An arginine on a helix of the target, an excisionase family DNA binding protein from Streptomycetaceae, is the landmark of this site. In the starting antibody Fv, a cluster of acidic heavy-chain side chains surrounds its positive charge.

Target: MSVMSHHGAEAAAPVLYRVTEATTVLRLSRTVIYELIRAGRLRTVTEGRTRLVPASAIADYVALLEREAGAGR

Starting Fv: VH: EVQLVESGGGLVQPGGSLRLSCAASGFSISNSDMHWVRQAPGKGLEWVASIDVENGQTSYADSVKGRFTISADTSKNTAYLQMNSLRAEDTAVYYCARDEFRDDDGKITVILMAYWGQGTLVTVSS VL: DIQMTQSPSSLSASVGDRVTITCRASQSVLSIVAWYQQKPGKAPKLLIYSASRLQSGVPSRFSGSRSGTDFTLTISSLQPEDFATYYCQQAFNGNTFGQGTKVEIK

Predicted structure:
């Protein structure tokens, strides 16, 4: 029987990411993430003064990259 | 008002070690991307390392991976470059640089390496 | 690894000349390209960011443009203080500087 060691804490995937979290999820630098946002390639929403990246925006960005890679075959 | 001041350069033998400092003033490094860029005598600019101080992510040029470590101490508002196993080709002026990020109520400004220090000379020679 | 191939490596020009410097990225870097000016004994100074955005305090005779993976810095009318070395830089994946272009007085 396992000891209650635990911190194998379960983690639910966020539905919203801070920019610094989005850098980790996408494996892109903060500079690149902000440039994607400024250029309209990565969608964000604002809660108060906090800019957030929805999980759906990350999925849409990945889909955009996949389309661009297919087009450049 | 933003200022970066590098220090710690000097003469060191091949195989030796040296630690460079980049003291920042006029802003907090806590939310910054900090960089080291070097320039060998008579040569062009070469990126060395970067750190996202907020999340601790680092990246390195292939030429220095395994030998150099970038770090930051937010309590001293200072970034560092630990250089180990130094070689003659590491001889250069080392600059620190900082990106500027602003998010002013939806207006994003991203400015690559907007601020540079004056540089510190590292000479690796026997 | 992304290379930035900068040309020419040097050029001679007179005050008033139009100067064009190019960088070619080895793959797409979007518009995540900056241009720097460096004078002897000094740190680099940012001129252009995001391929075409002029840094505050930089004279309007400097401009940048992008066509695909080709990036251009233009000085519309060269001034005496513009004799320097110029570098492009991509920051899309890692950081890579071009080899530099030395602009000398003719």

All structures and binding effects described here are computed, not measured. Numbering is sequential along each chain. Antibody residues are labelled heavy or light, and all others, including that arginine, Arg30, belong to the target. The baseline is the best design so far, initially the starting Fv.

## Round 1: Heavy 33 and CDR-H3

The mutations are heavy D33Q, G106I, K107S and I108L. Heavy Asp33 forms a salt bridge with Arg30, and heavy Ile108 rests against Tyr34, Arg38 and Arg51. Heavy Gly106 grazes Arg51, while heavy Lys107 has no lasting contact.

In this model, the combination appears to leave the binder better at binding, and it becomes the baseline. Heavy Gln33 hydrogen-bonds to Thr31, and heavy Leu108 trades Arg38 for Ile37, a suitably nonpolar partner. The other two contribute little contact. Heavy Gln57 loses its bond to Thr24, and heavy Asp99 and Leu112 their hold on Thr31. No single mutation can be credited.

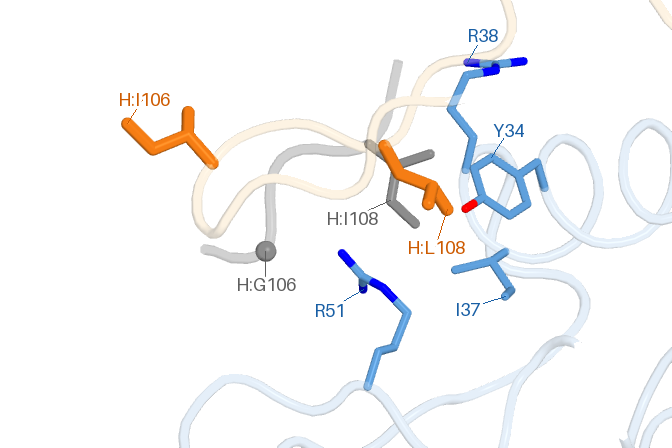
Heavy I108L and G106I near Tyr34, Ile37, Arg38 and Arg51, with old side chains gray, new ones orange and target residues blue. Each close-up shows one of several predicted models, with close polar atoms joined by dashes; some don't hold up in repeat predictions, and the text doesn't count them.

## Round 2: Two tyrosines and a valine

Heavy Q33V and F101Y accompany light F92Y. Heavy Gln33 bonds to Thr31, heavy Phe101 lies against Arg30, Thr31 and Tyr34, and light Phe92 covers Val32.

Compared with the baseline, the variant's predicted binding is judged worse, so it is set aside. Both tyrosines keep much of the packing, and heavy Tyr101 hydrogen-bonds to Thr31. Heavy Val33 cannot form that bond and only brushes Arg30. Its lost polarity, or the cost of burying new hydroxyls, may be responsible.

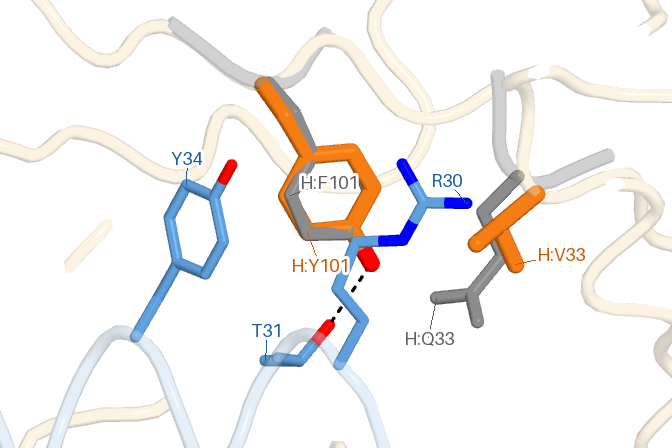
Heavy F101Y and Q33V beside Arg30, Thr31 and Tyr34.

## Round 3: Heavy 101 and 105, light 31

Heavy F101N and D105N come with light S31Y. Heavy Phe101 spans Arg30, Thr31 and Tyr34, heavy Asp105 has no stable partner, and light Ser31 skims Glu35.

Predicted affinity goes down sharply, and the baseline stands. Heavy Asn101 hardly reaches Arg30, heavy Asn31 loses its backbone hydrogen bond to that arginine, and the other new residues add little. A small amide probably cannot replace the ring's broad surface.

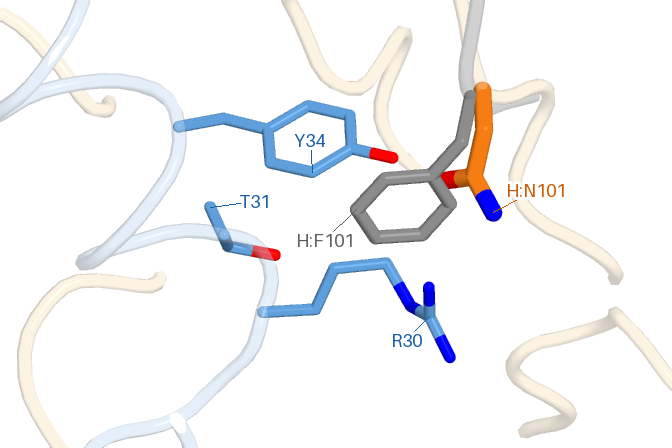
Heavy F101N with Arg30, Thr31 and Tyr34.

## Round 4: Two aspartates and CDR-L1

Heavy D52E and D104L join light S31I and I32V. Heavy Asp52 pairs with Arg30, and light Ile32 leans on Val32 and Glu35. Heavy Asp104 and light Ser31 just reach Arg51 and Glu35, respectively.

The variant performs far worse than the baseline in the prediction and is dropped. Light Ile31 gains packing against Glu35, but the shortened light residue 32 lets go of the target's Val32. Heavy Glu52 keeps the salt bridge, while heavy Glu54 loses its own and heavy Gln33 loses Thr31. The longer acid may disturb its neighbours around Arg30.

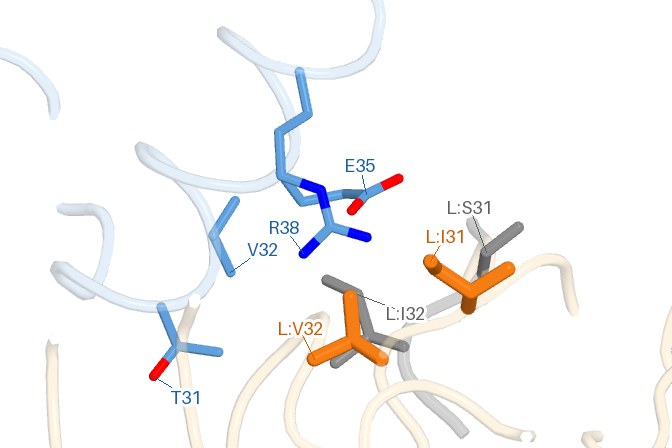
Light I32V and S31I near the target's Thr31, Val32, Glu35 and Arg38.

## Round 5: Three charged residues

The mutations are heavy E54Y and D105A with light R53W. Heavy Glu54 lies along Thr20 and Arg30, forming a salt bridge with the latter. Heavy Asp105 has no steady contact, and light Arg53 grazes Arg38.

Together they seem to leave predicted complex formation about unaffected, and the baseline is kept. Heavy Tyr54 preserves both packing contacts without the charge, and light Trp53 still only grazes Arg38. The salt bridge from heavy 54 may be dispensable when a ring covers the same surface.

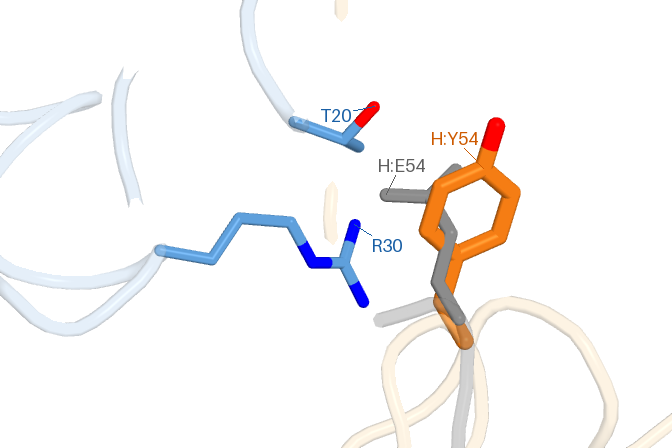
Heavy E54Y beside Thr20 and Arg30.

## Round 6: Heavy 110

Heavy V110Q is the only mutation. The valine sits against Thr31 and Tyr34, one helical turn apart.

In this model, it appears to leave the binder worse at binding, and the valine stays. Glutamine touches the same two residues, but heavy Phe101 loses its packing against Thr31, and heavy Glu54 against Arg30. This spot seems to suit a compact nonpolar group, with a longer polar one unsettling nearby contacts.

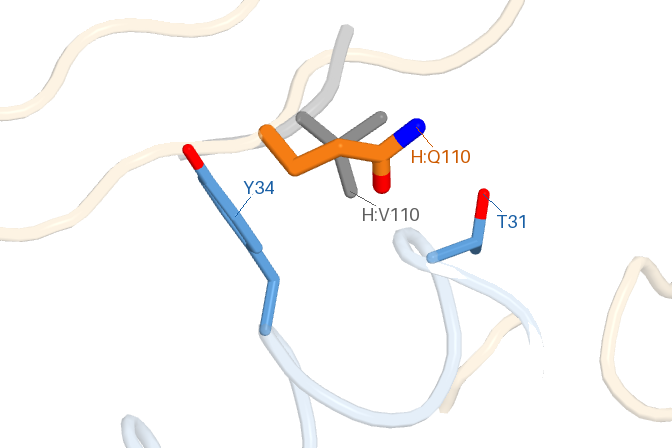
Heavy V110Q with Thr31 and Tyr34.

## Round 7: Light 50

Light S50I alone replaces a CDR-L2 serine that has no lasting contact with the target.

Against the baseline, its predicted binding is judged better, and the isoleucine is carried forward. It settles against Glu35 and Arg38. Both are charged, but their side chains have hydrocarbon stems, and covering these likely supplies the gain.

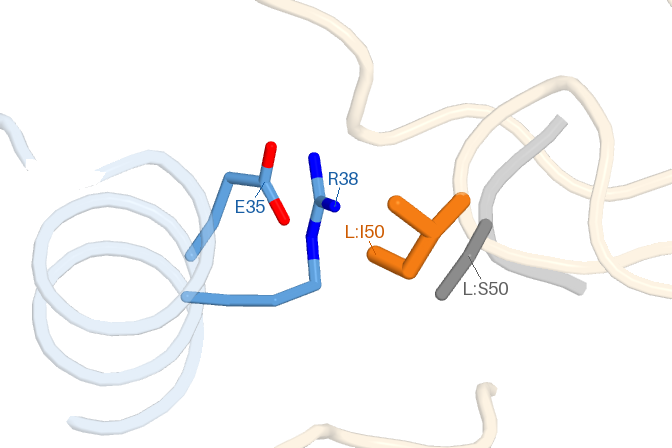
Light S50I beside Glu35 and Arg38.

## Round 8: Along CDR-H3

Heavy I106G, L108V and A114P are combined. Heavy Leu108 contacts Tyr34, Ile37 and Arg51, while heavy Ile106 and Ala114 have no steady partners.

Predicted affinity goes up, making this the new baseline. Heavy Val108 keeps all three contacts, the restored heavy Gly106 brushes Arg51, and heavy Pro114 stays out of contact. The contacts do not explain the gain, which might reflect the loop's shape or stiffness.

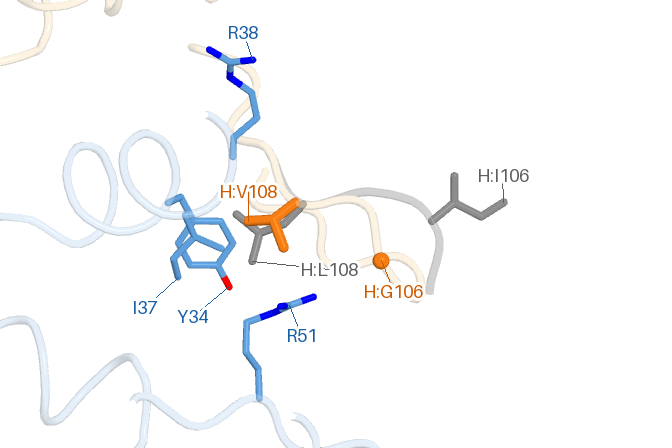
Heavy L108V and I106G near Tyr34, Ile37, Arg38 and Arg51.

## Round 9: Three heavy positions and light 53

Heavy N31K, G106D and L112I accompany light R53Y. Heavy Asn31 makes a backbone hydrogen bond with Arg30, and heavy Gly106 and Leu112 skim Arg51 and Thr31, respectively. Light Arg53 sits near the like charge of Arg38.

The variant is predicted to perform on par with the baseline and is not adopted. Heavy Lys31 keeps the backbone bond, and light Tyr53 packs against and hydrogen-bonds to Arg38. Any benefit may be offset, since both faint CDR-H3 contacts vanish and heavy Glu54 stops packing against Arg30.

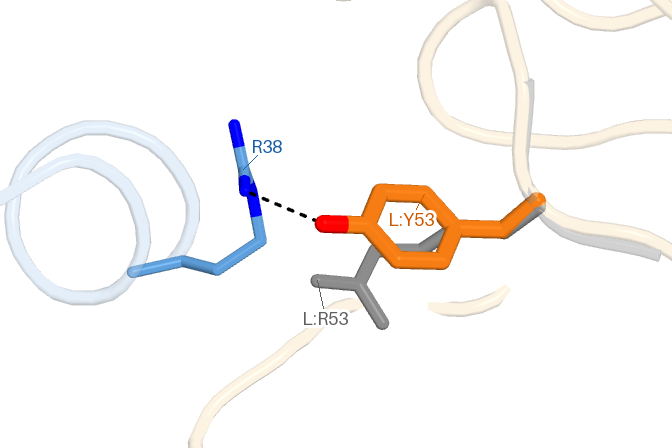
Light R53Y beside Arg38.

## Round 10: Two mutations in each chain

Heavy Q33D and Q57N join light I50S and N95H. Heavy Gln33 bonds to Thr31, and light Ile50 covers Glu35 and Arg38. Heavy Gln57 lightly touches Thr23, Thr24 and Leu28 through Arg30, while light Asn95 has no stable contact.

Relative to the baseline, the set seems to disfavor the modelled complex and is discarded. Heavy Asp33 only grazes Arg30 and Thr31, and the other three new residues make no lasting contact. Undoing the light Ile50 packing plausibly explains part of the decline.

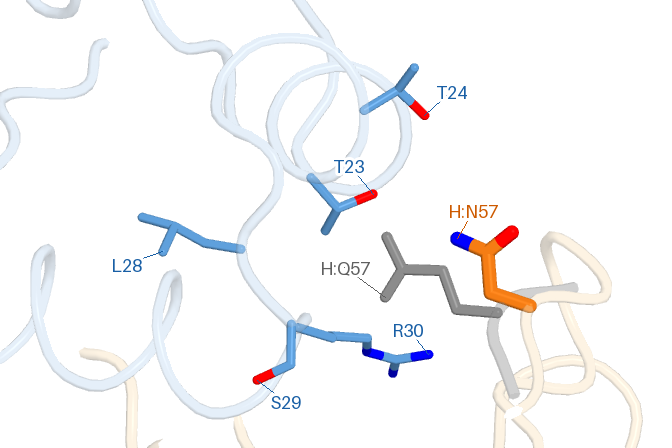
Heavy Q57N near Thr23, Thr24, Leu28, Ser29 and Arg30.

## Round 11: CDR-H2 and CDR-H3

The mutations are heavy D52N, E54D, F101L and R102K. Heavy Asp52 and Glu54 both form salt bridges with Arg30. Heavy Phe101 lies against Arg30, Thr31 and Tyr34, and heavy Arg102 brushes Tyr34.

In this model, they appear to leave the binder far worse at binding, so the baseline remains. Both salt bridges disappear, as heavy Asn52 is neutral and the shorter heavy Asp54 rests on Thr20 instead. Heavy Leu101 retains only Tyr34, and heavy Lys102 loses contact. Stripping Arg30 of both its charge partners and its aromatic cover is the likely cause.

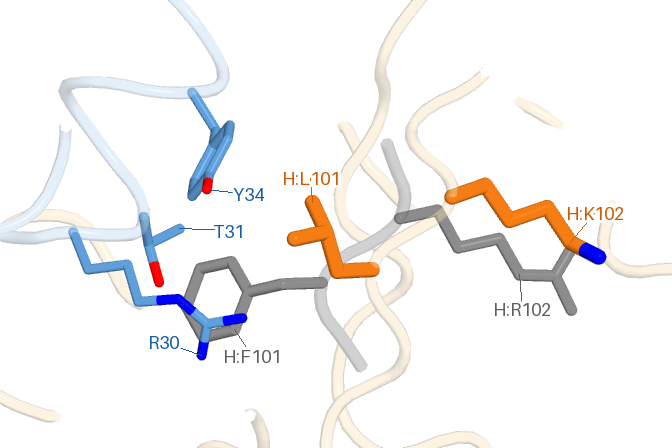
Heavy F101L and R102K near Arg30, Thr31 and Tyr34.

## Round 12: Positions in four loops

Heavy N31S, D52N and V108I come with light L30G. Heavy Asn31 and Asp52 hold Arg30 by a backbone bond and a salt bridge. Heavy Val108 meets Tyr34, Ile37 and Arg51, and light Leu30 grazes Leu36.

The variant's predicted binding is judged far worse than the baseline's, and it is set aside. The model cannot place it reliably on the target, so its contacts are unknown. Losing the charge at heavy 52 is a suspect, though not an isolated one.

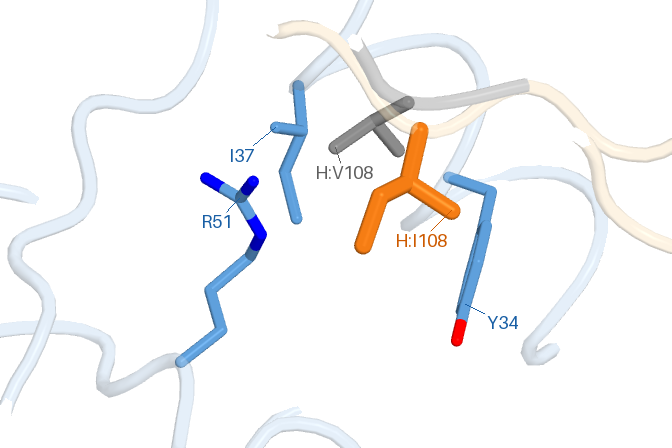
Heavy V108I near Tyr34, Ile37 and Arg51, with the variant overlaid on the earlier design's pose.

## Round 13: Heavy 33 and 109 with CDR-L2

Heavy Q33D and T109S join light I50S and S52D. Heavy Gln33 bonds to Thr31, heavy Thr109 skims Tyr34 and Arg38, and light Ile50 covers Glu35 and Arg38. Light Ser52 has no steady partner.

Predicted affinity goes down, leaving the baseline unchanged. This time heavy Asp33 forms a salt bridge with Arg30, but neither new light residue engages the target. The extra ion pair apparently cannot make up for what is lost, including the Thr31 bond and the isoleucine's packing.

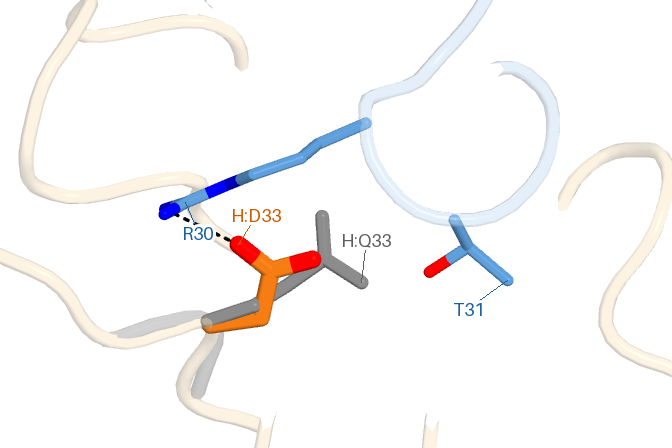
Heavy Q33D beside Arg30 and Thr31.

## Round 14: Heavy 102, 108 and 109

Heavy R102T, V108I and T109I are combined. Heavy Val108 rests against Tyr34, Ile37 and Arg51. Heavy Arg102 and Thr109 both brush Tyr34, the latter also Arg38.

In the prediction, the variant performs far worse than the baseline and is dropped. Heavy Ile108 adds Arg38 to its contacts, while light Ile50 loses it, and heavy Thr102 and Ile109 fall out of contact. Added bulk may reshape the loop, although the contacts alone hardly explain so large a decline.

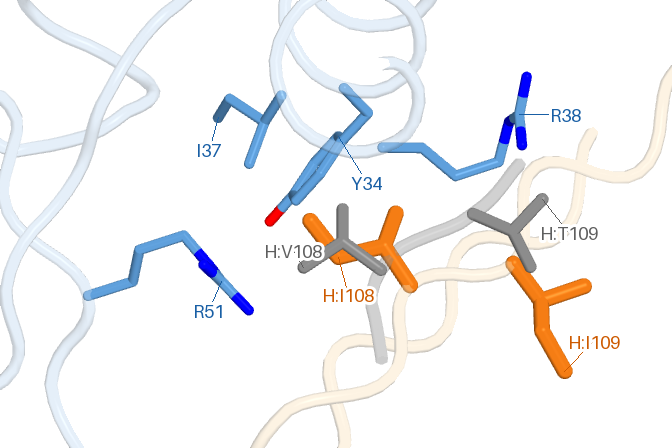
Heavy V108I and T109I near Tyr34, Ile37, Arg38 and Arg51.

## Round 15: Heavy 55, 103 and 109

The mutations are heavy N55E, D103Y and T109K. Heavy Asn55 hydrogen-bonds to Thr23, heavy Asp103 packs and pairs with Arg51, and heavy Thr109 skims Tyr34 and Arg38.

Relative to the baseline, they seem to strongly disfavor the modelled complex and are not kept. Heavy Glu55 merely grazes Thr20 and Arg30, and heavy Tyr103 exchanges the salt bridge for a hydrogen bond to Tyr34. Heavy Lys109 brings positive charge near Arg38, which light Ile50 no longer covers. Losing two polar anchors probably contributes.

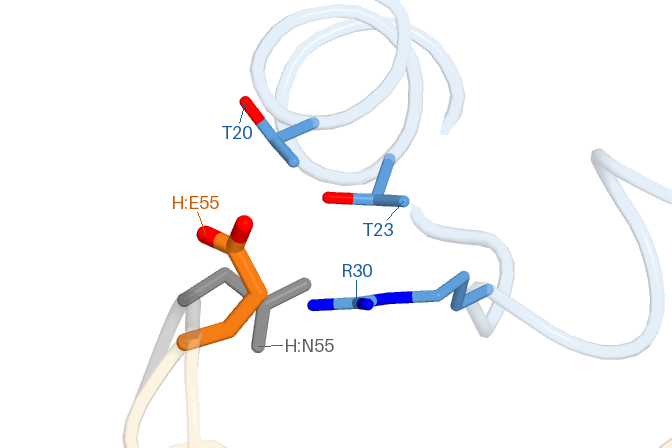
Heavy N55E near Thr20, Thr23 and Arg30.

## The resulting design

The best design is the baseline from round 8, which carries heavy D33Q, K107S, I108V and A114P with light S50I. Its interface is modelled with confidence, and it is predicted to bind far better than the starting Fv.

Final Fv: VH: EVQLVESGGGLVQPGGSLRLSCAASGFSISNSQMHWVRQAPGKGLEWVASIDVENGQTSYADSVKGRFTISADTSKNTAYLQMNSLRAEDTAVYYCARDEFRDDDGSVTVILMPYWGQGTLVTVSS VL: DIQMTQSPSSLSASVGDRVTITCRASQSVLSIVAWYQQKPGKAPKLLIYIASRLQSGVPSRFSGSRSGTDFTLTISSLQPEDFATYYCQQAFNGNTFGQGTKVEIK

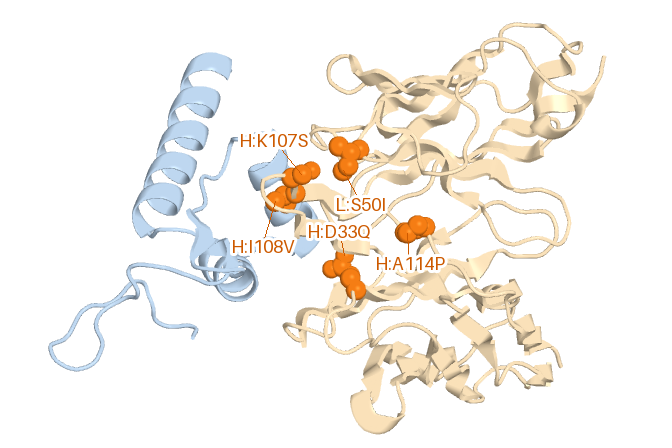
The whole final complex, with the target pale blue, the binder pale orange and side chains that differ from the start as orange spheres.

## What this target wants

Around Arg30, the predictions favor aspartate at heavy 52 and phenylalanine at heavy 101. Every variant altering either fares worse, though always with other mutations present. Heavy 54 appears to accept glutamate or tyrosine, and heavy 31 contributes through its backbone. The favored polar anchors are heavy Gln33 for Thr31, heavy Asn55 for Thr23 and heavy Asp103 for Arg51.

Along the helical face from Thr31 to Arg38, the predictions favor nonpolar side chains: valine at heavy 108 and 110, isoleucine at light 32 and 50, and phenylalanine at light 92. Only light 50 and heavy 110 have the support of single mutations.

The predictions argue against neutralizing or lengthening heavy Asp52, removing the ring at heavy 101, putting a long polar side chain at heavy 110, and shrinking light 50 to serine.